# Side-chain swaps in a minibinder for adenylyl-sulfate kinase

The target was adenylyl-sulfate kinase from *Synechococcus* sp.

Target sequence: MGRRGVTVWFTGLSGAGKTTLSCGVAQQLQALGLPVEVLDGDLVRQHLSKELGFSRADRDENVRRIGFVAEMLTRHGVIVLVSAISPYRATRQEVRQQIGNFIEVFVDAPLEVCEQRDVKGLYRKARAGLIRHFTGIDDPYEPPEYPEVVCKTAEQSISECIDLVMQSLRSHGYLQ

Starting binder sequence: DLAAIFRRIQIAFFRENGVDASEENEKRIYPKDGKLILVAILPDGEIIERPITEEQFLRLFRQQ

All structures and binding effects here were model predictions, and experiments might show otherwise.

## 1. Phe61 to His

With the binder's Phe61 swapped to His, the predicted grip on the target was no tighter or looser than before. Neither design settled into a reliable pose, so contacts could not explain this result in helix 2. The starting design remained the parent, the best design so far.

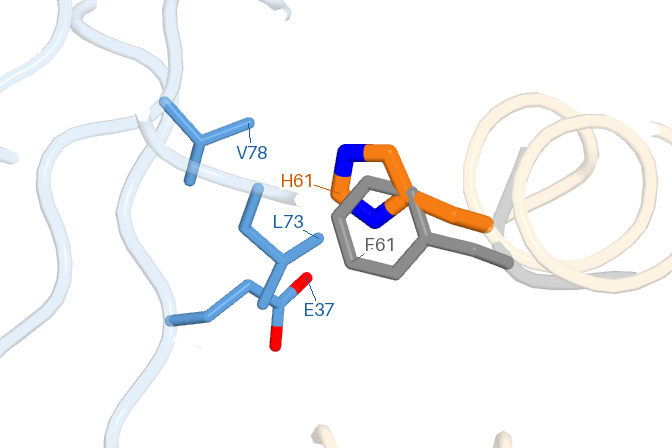
Phe61 to His is shown near target Glu37, Leu73 and Val78, with the old side chain gray, the new one orange and target residues blue. Each close-up shows one of several predicted models, with close polar atoms joined by dashes; a bond that most other predictions lack is treated as absent in the text.

## 2. Lys27 to Leu

The Lys27 to Leu variant, set against the parent, was a far stronger predicted binder and became the new parent. The binder now took a definite pose, although Leu27, in strand 1, only grazed target His47 and Leu48. An uncharged side chain may have been easier to accommodate there, but such slight contact did not account for so large a gain.

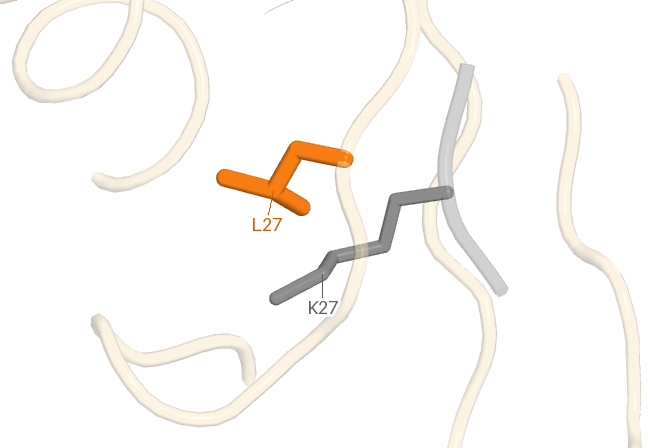
Lys27 to Leu is shown, with no target residue near enough to draw.

## 3. Arg7 to Lys

There was reason to expect that Arg7 to Lys made binding neither stronger nor weaker. In helix 1, Arg7 had rested against target His47, which Lys7 hardly reached. Binder Ala3 and Leu36 also lost contact with target Val44 and Met72, respectively, while binder Glu26 moved away from the like charge of target Glu51. The parent was kept.

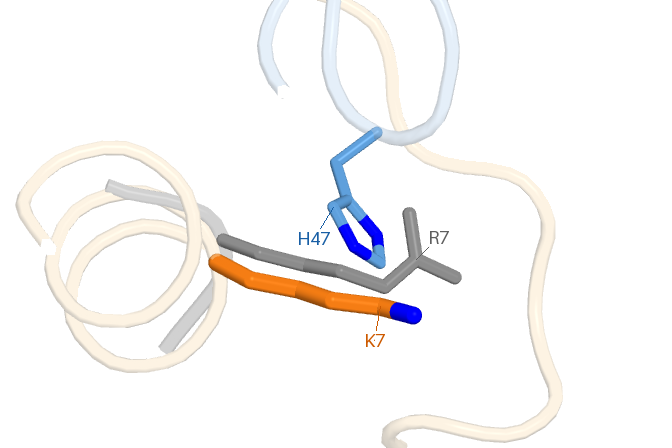
Arg7 to Lys is shown beside target His47.

## 4. Ala3 to Tyr

For Ala3 to Tyr, the computed change in binding was a decrease. Ala3, in helix 1, had lain against target Leu43, Val44 and His47. Tyrosine additionally reached target Leu39 and Leu48 and hydrogen-bonded to the Asp40 backbone. However, binder Leu2 lost its backbone hydrogen bond with target Val38 and its contact with Leu73, and binder Asp1 left target Leu43. The large ring apparently gained contacts at its neighbors' expense, and it was dropped.

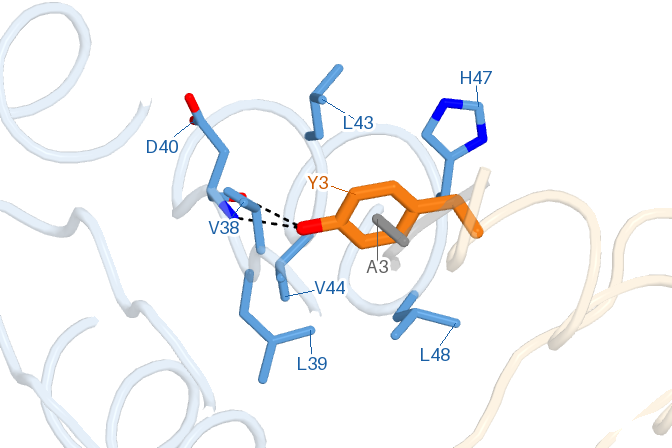
Ala3 to Tyr is shown among target Leu39, Asp40, Leu43, Val44, His47 and Leu48.

## 5. Asp1 to Ile

The Asp1 to Ile variant was predicted to bind far more loosely than the parent. The binder's terminal aspartate had touched target Leu43, and with isoleucine the complex had no dependable pose. The old contact alone did not explain the loss, and Asp1 stayed.

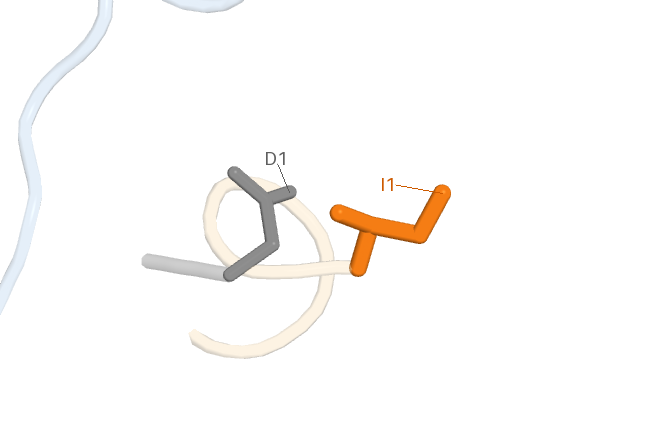
Asp1 to Ile is shown with the old binder laid onto the new pose and no target residue near enough to draw.

## 6. Arg28 to Tyr

The modelled effect of Arg28 to Tyr on binding was strongly detrimental. Arg28, in strand 1, had leaned on target Glu51 and formed a salt bridge with it, whereas the variant could not be placed reliably. Neutral tyrosine cannot replace a charge pair, which suggested that this one helped position the binder. Arg28 was retained.

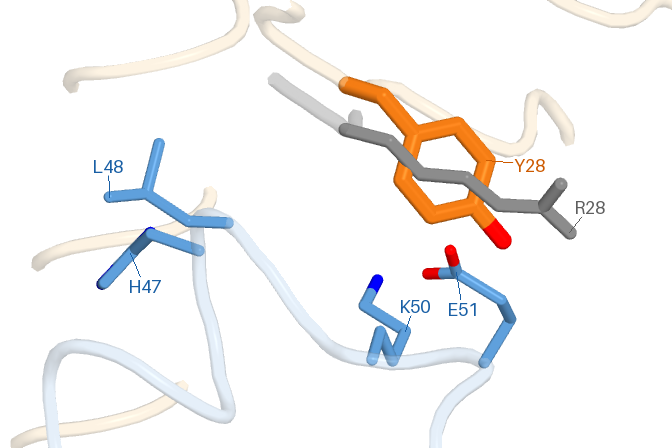
Arg28 to Tyr is shown near target His47, Leu48, Lys50 and Glu51.

## 7. Ala3 to Val, Ile29 to Leu and Leu58 to Met

With Ala3 to Val, Ile29 to Leu and Leu58 to Met, the predicted grip was far tighter than before. Val3 kept alanine's contacts with target Leu43 and His47, though not Val44. In strand 1, Leu29 touched target His47 as well as Leu48, and its backbone hydrogen bond moved from Leu48 to His47. In helix 2, Met58 reached target Met72 and Leu73 besides the His76 that leucine had touched.

Binder Phe6 and Gln10 also gained contacts with target His47. These modest changes in nonpolar shape probably improved the fit, although no single swap could be credited. All three were carried forward.

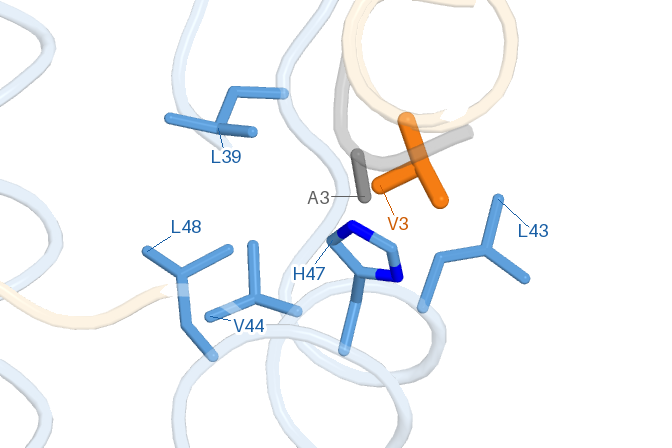
Ala3 to Val is shown among target Leu39, Leu43, Val44, His47 and Leu48.

## 8. Asp1 to Tyr, Leu29 to Val and Arg62 to Pro

The variant combining Asp1 to Tyr, Leu29 to Val and Arg62 to Pro was a far weaker predicted binder than the parent. Asp1 had grazed target Val38, Leu29 had engaged target His47 and Leu48, and Arg62 had hydrogen-bonded to target His76. No reliable pose remained. Proline may have disturbed helix 2, but replacing Asp1 had already been costly alone, so the cause stayed unresolved. None of the swaps was kept.

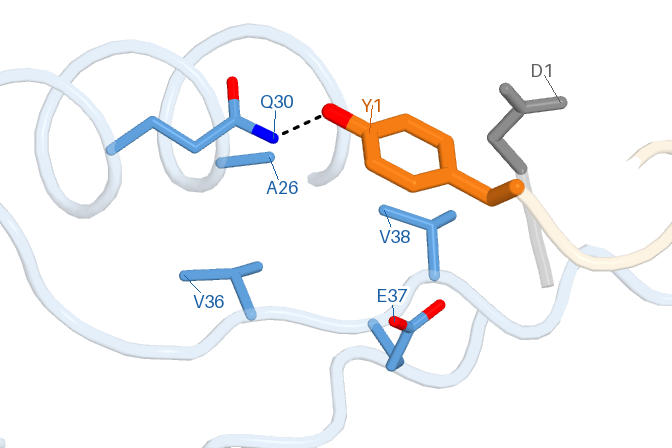
Asp1 to Tyr is shown near target Ala26, Gln30, Val36, Glu37 and Val38.

## 9. Arg7 to Lys, Pro31 to Arg and Ala40 to Leu

Together, Arg7 to Lys, Pro31 to Arg and Ala40 to Leu were expected to leave binding about unchanged. Lys7 kept the contact with target His47 and added a hydrogen bond. In strand 1, Pro31 had rested on target Arg65 and Phe68. Arg31 retained Phe68 and formed a salt bridge with target Glu61, but also pressed against target Arg64, so attraction and repulsion may have cancelled. Binder position 40, in strand 2, made no lasting contact with either side chain. The parent stood.

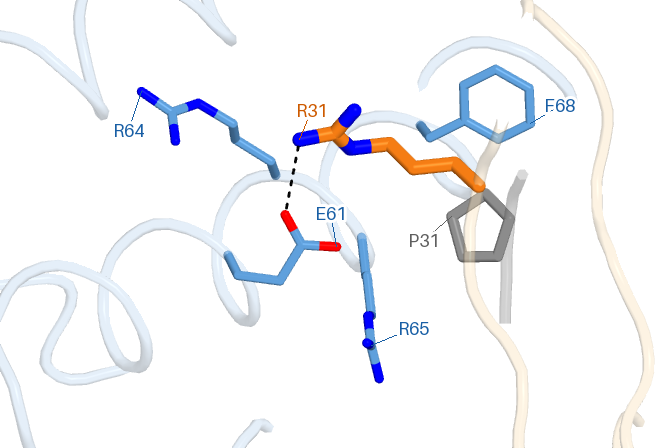
Pro31 to Arg is shown with target Glu61, Arg64, Arg65 and Phe68.

## 10. Leu2 to Asp, Val3 to Asn and Leu29 to Ile

Leu2 to Asp, Val3 to Asn and Leu29 to Ile gave a large decrease in computed binding. In helix 1, Leu2 had nestled among target Glu37, Val38, Leu39 and Leu73, whereas Asp2 touched only Val38 and lost the backbone hydrogen bond to it. Asn3 bonded to the target's Leu43 backbone and exchanged His47 for Val44. Ile29 preserved leucine's contacts. The polar swaps on a largely nonpolar patch were the likelier cause, particularly an acid near target Glu37. The variant was discarded.

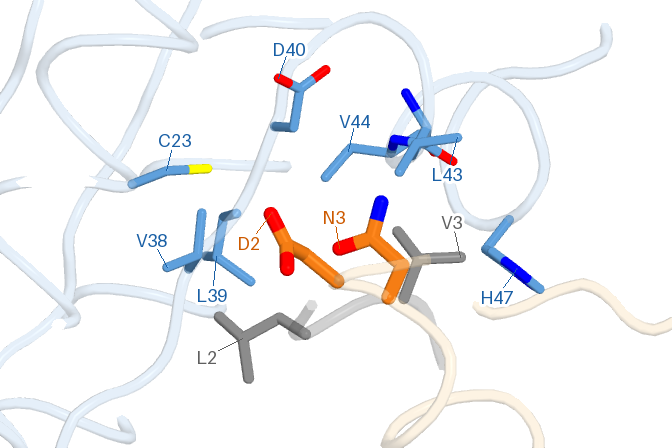
Leu2 to Asp and Val3 to Asn are shown near target Val38, Leu39, Leu43, Val44 and His47, with the old binder laid onto the new pose.

## 11. Phe61 to Tyr

The Phe61 to Tyr variant was predicted to bind more tightly than the parent, and replaced it. The ring still lay against target Glu37, Leu73 and Val78, and now also hydrogen-bonded to Glu37. Adding a hydroxyl without giving up the ring's packing plausibly explained the gain. Contacts in helix 1 shifted too: Val3 gained target Val44 and Leu48, Phe6 exchanged target His47 for Leu73, and Gln10 lost its bond to His47.

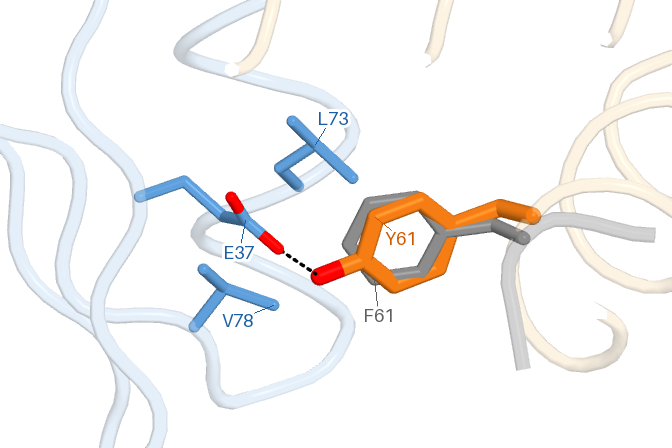
Phe61 to Tyr is shown with target Glu37, Leu73 and Val78.

## 12. Phe6 to Leu

The modelled effect of Phe6 to Leu on binding was favorable, and the swap was kept. In helix 1, phenylalanine had touched target Leu48, Val69 and Leu73, and leucine gave up Leu73. Other contacts also disappeared, including a backbone hydrogen bond between binder Leu29 and target Leu48. The smaller side chain may have fitted more comfortably, but the contacts did not explain the gain.

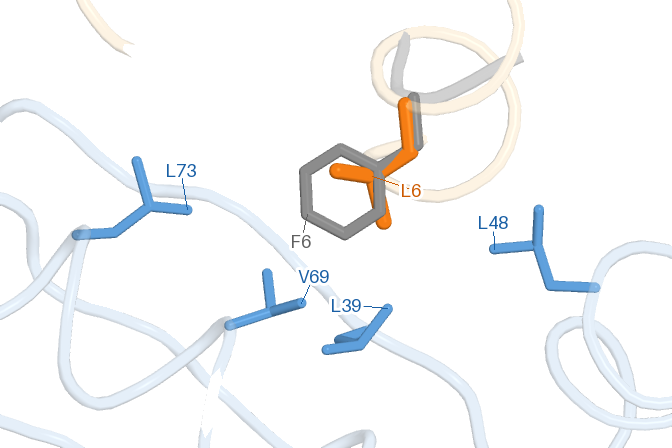
Phe6 to Leu is shown among target Leu39, Leu48, Val69 and Leu73.

## 13. Ile5 to Lys

After Ile5 to Lys, the predicted grip was about as firm as before. Ile5, in helix 1, had only brushed target Glu37, whereas lysine lay against it in a salt bridge. Binder Tyr61 meanwhile lost target Val78. That loss, or the cost of taking water from the charges, may have offset the new pair. The parent was kept.

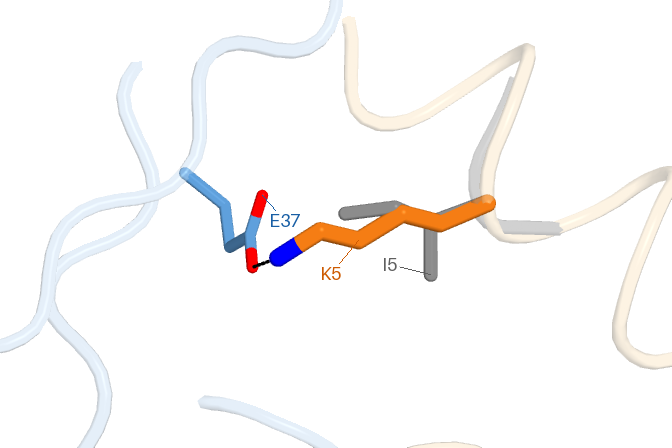
Ile5 to Lys is shown beside target Glu37.

## 14. Arg7 to Lys

The Arg7 to Lys variant, set against the current parent, was an equivalent binder in the predictions. Both side chains lay on target His47 and hydrogen-bonded to it, in arginine's case to its backbone. Either long, basic residue seemed to serve, and Arg7 stayed.

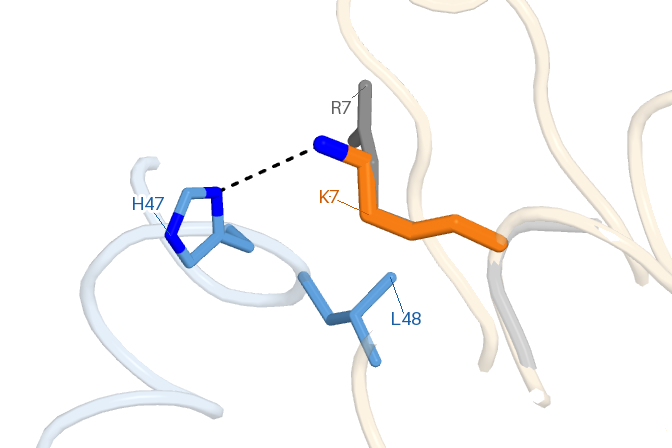
Arg7 to Lys is shown with target His47 and Leu48.

## 15. Val3 to Tyr, Glu54 to Thr and Arg62 to Thr

There was reason to expect that Val3 to Tyr, Glu54 to Thr and Arg62 to Thr made binding far weaker. Tyr3 bonded to the backbone of target Asp40 and Val44 but lost valine's contact with Leu48, and binder Leu2 again lost its hold on target Val38 and Leu73.

In helix 2, Thr54 reached target Phe68 but replaced glutamate's salt bridge to target Arg75 with a hydrogen bond. Neither threonine retained its predecessor's bond to target His76. Crowding at position 3 and weaker polar pairing could both have contributed. The variant was dropped.

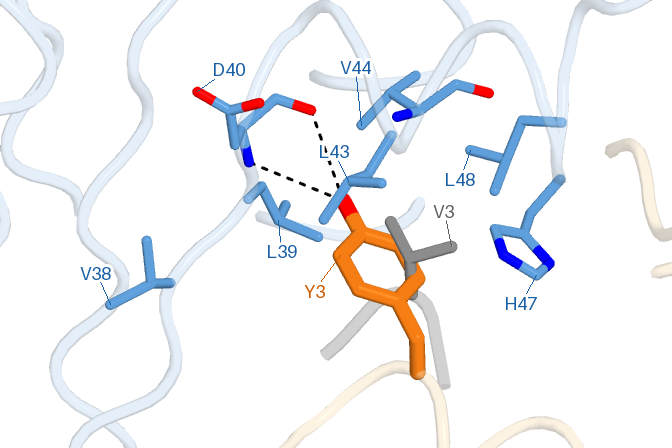
Val3 to Tyr is shown among target Val38, Asp40, Leu43, Val44, His47 and Leu48.

## 16. Leu29 to Phe

For Leu29 to Phe, the computed change in binding was negligible. In this parent, Leu29 only skimmed target Leu48, Arg65 and Val69. Phenylalanine settled against them all, and its backbone hydrogen-bonded to Arg65. The site apparently had room for a ring without rewarding it, and Leu29 remained.

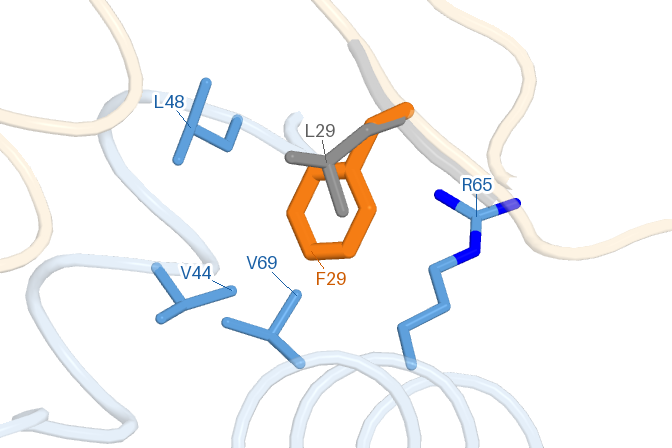
Leu29 to Phe is shown with target Val44, Leu48, Arg65 and Val69.

## 17. Gln10 to Met, Leu27 to Phe and Ile47 to Pro

The variant with Gln10 to Met, Leu27 to Phe and Ile47 to Pro was predicted to be on par with the parent. Before and after, binder position 10 in helix 1 grazed target Leu48, position 27 grazed target His47 and Leu48, and binder position 47 in strand 3 made no persistent contact. Their peripheral placement may explain the tolerance, although binder Arg7 lost its hold on target His47. The swaps were not adopted.

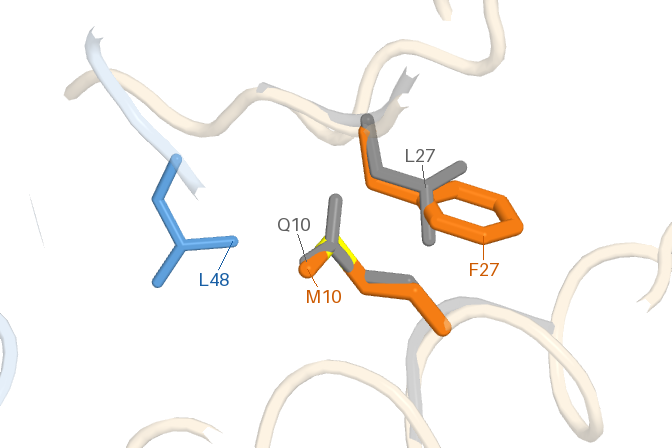
Leu27 to Phe and Gln10 to Met are shown near target Leu48.

## 18. Leu29 to Asp

The modelled effect of Leu29 to Asp on binding was detrimental. Aspartate still brushed target Leu48 and Arg65 but no longer reached Val69, and it formed no salt bridge with Arg65. An unpaired charge beside nonpolar residues was a plausible cost, despite a new backbone hydrogen bond between binder Asp1 and target Val38. The parent stood.

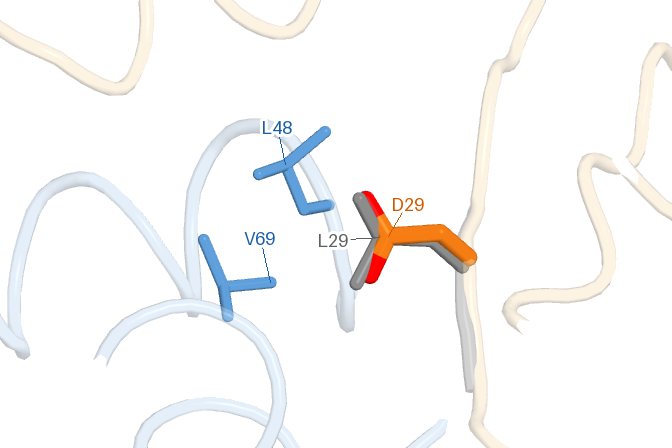
Leu29 to Asp is shown near target Leu48 and Val69.

## 19. Arg62 to Leu

With Arg62 to Leu, the predicted grip was neither tighter nor looser. Leucine gave up arginine's hydrogen bond to target His76 and found no lasting contact, while binder Leu29 moved against target Leu48. The bond therefore appeared dispensable, but the swap offered no advantage and was not kept.

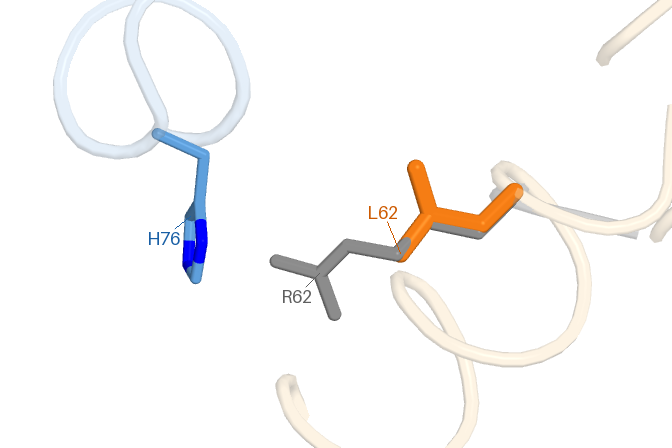
Arg62 to Leu is shown beside target His76.

## The final design

The best design was variant 12, predicted to bind far better than the start and with a confidently modelled interface. It carried Ala3 to Val, Phe6 to Leu, Lys27 to Leu, Ile29 to Leu, Leu58 to Met and Phe61 to Tyr.

Final binder sequence: DLVAILRRIQIAFFRENGVDASEENELRLYPKDGKLILVAILPDGEIIERPITEEQFMRLYRQQ

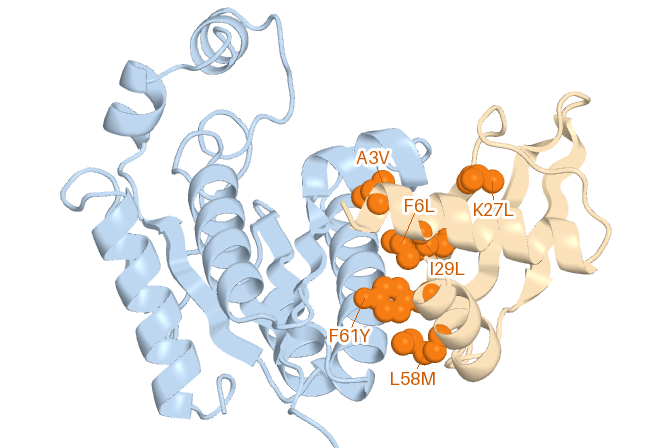
The whole final complex is shown with the target pale blue, the binder pale orange and the side chains that differ from the start as orange spheres.

## What this target wants from a binder

In helix 1, the predictions favored aliphatic side chains of moderate size: Leu2 against target Leu39 and Leu73, with its backbone bonded to Val38; Val3 against target Leu43, Val44, His47 and Leu48; and Leu6 against target Leu48 and Val69. Either Arg or Lys served at position 7, beside target His47.

In strand 1, they favored Leu over Lys at position 27, Arg28 paired with target Glu51, and a nonpolar residue such as Leu or Phe at 29. Binder Tyr30, Pro31 and Leu36 together covered target Arg65 and Phe68. In helix 2, the favored design paired Glu54 with target Arg75 and set Phe57 and Met58 over target Met72, Leu73 and His76, though none of these binder residues was tested alone. Position 61 did best with tyrosine, which both packed and hydrogen-bonded to target Glu37.

The predictions disfavored Ile at binder position 1, Tyr at 3 or 28, and Asp at 29. Polar residues at 2 and 3 and proline at 62 were suspect, but appeared only in combinations. Extra contacts did not by themselves improve predicted binding, least of all when they came at the cost of Leu2's hold on the target.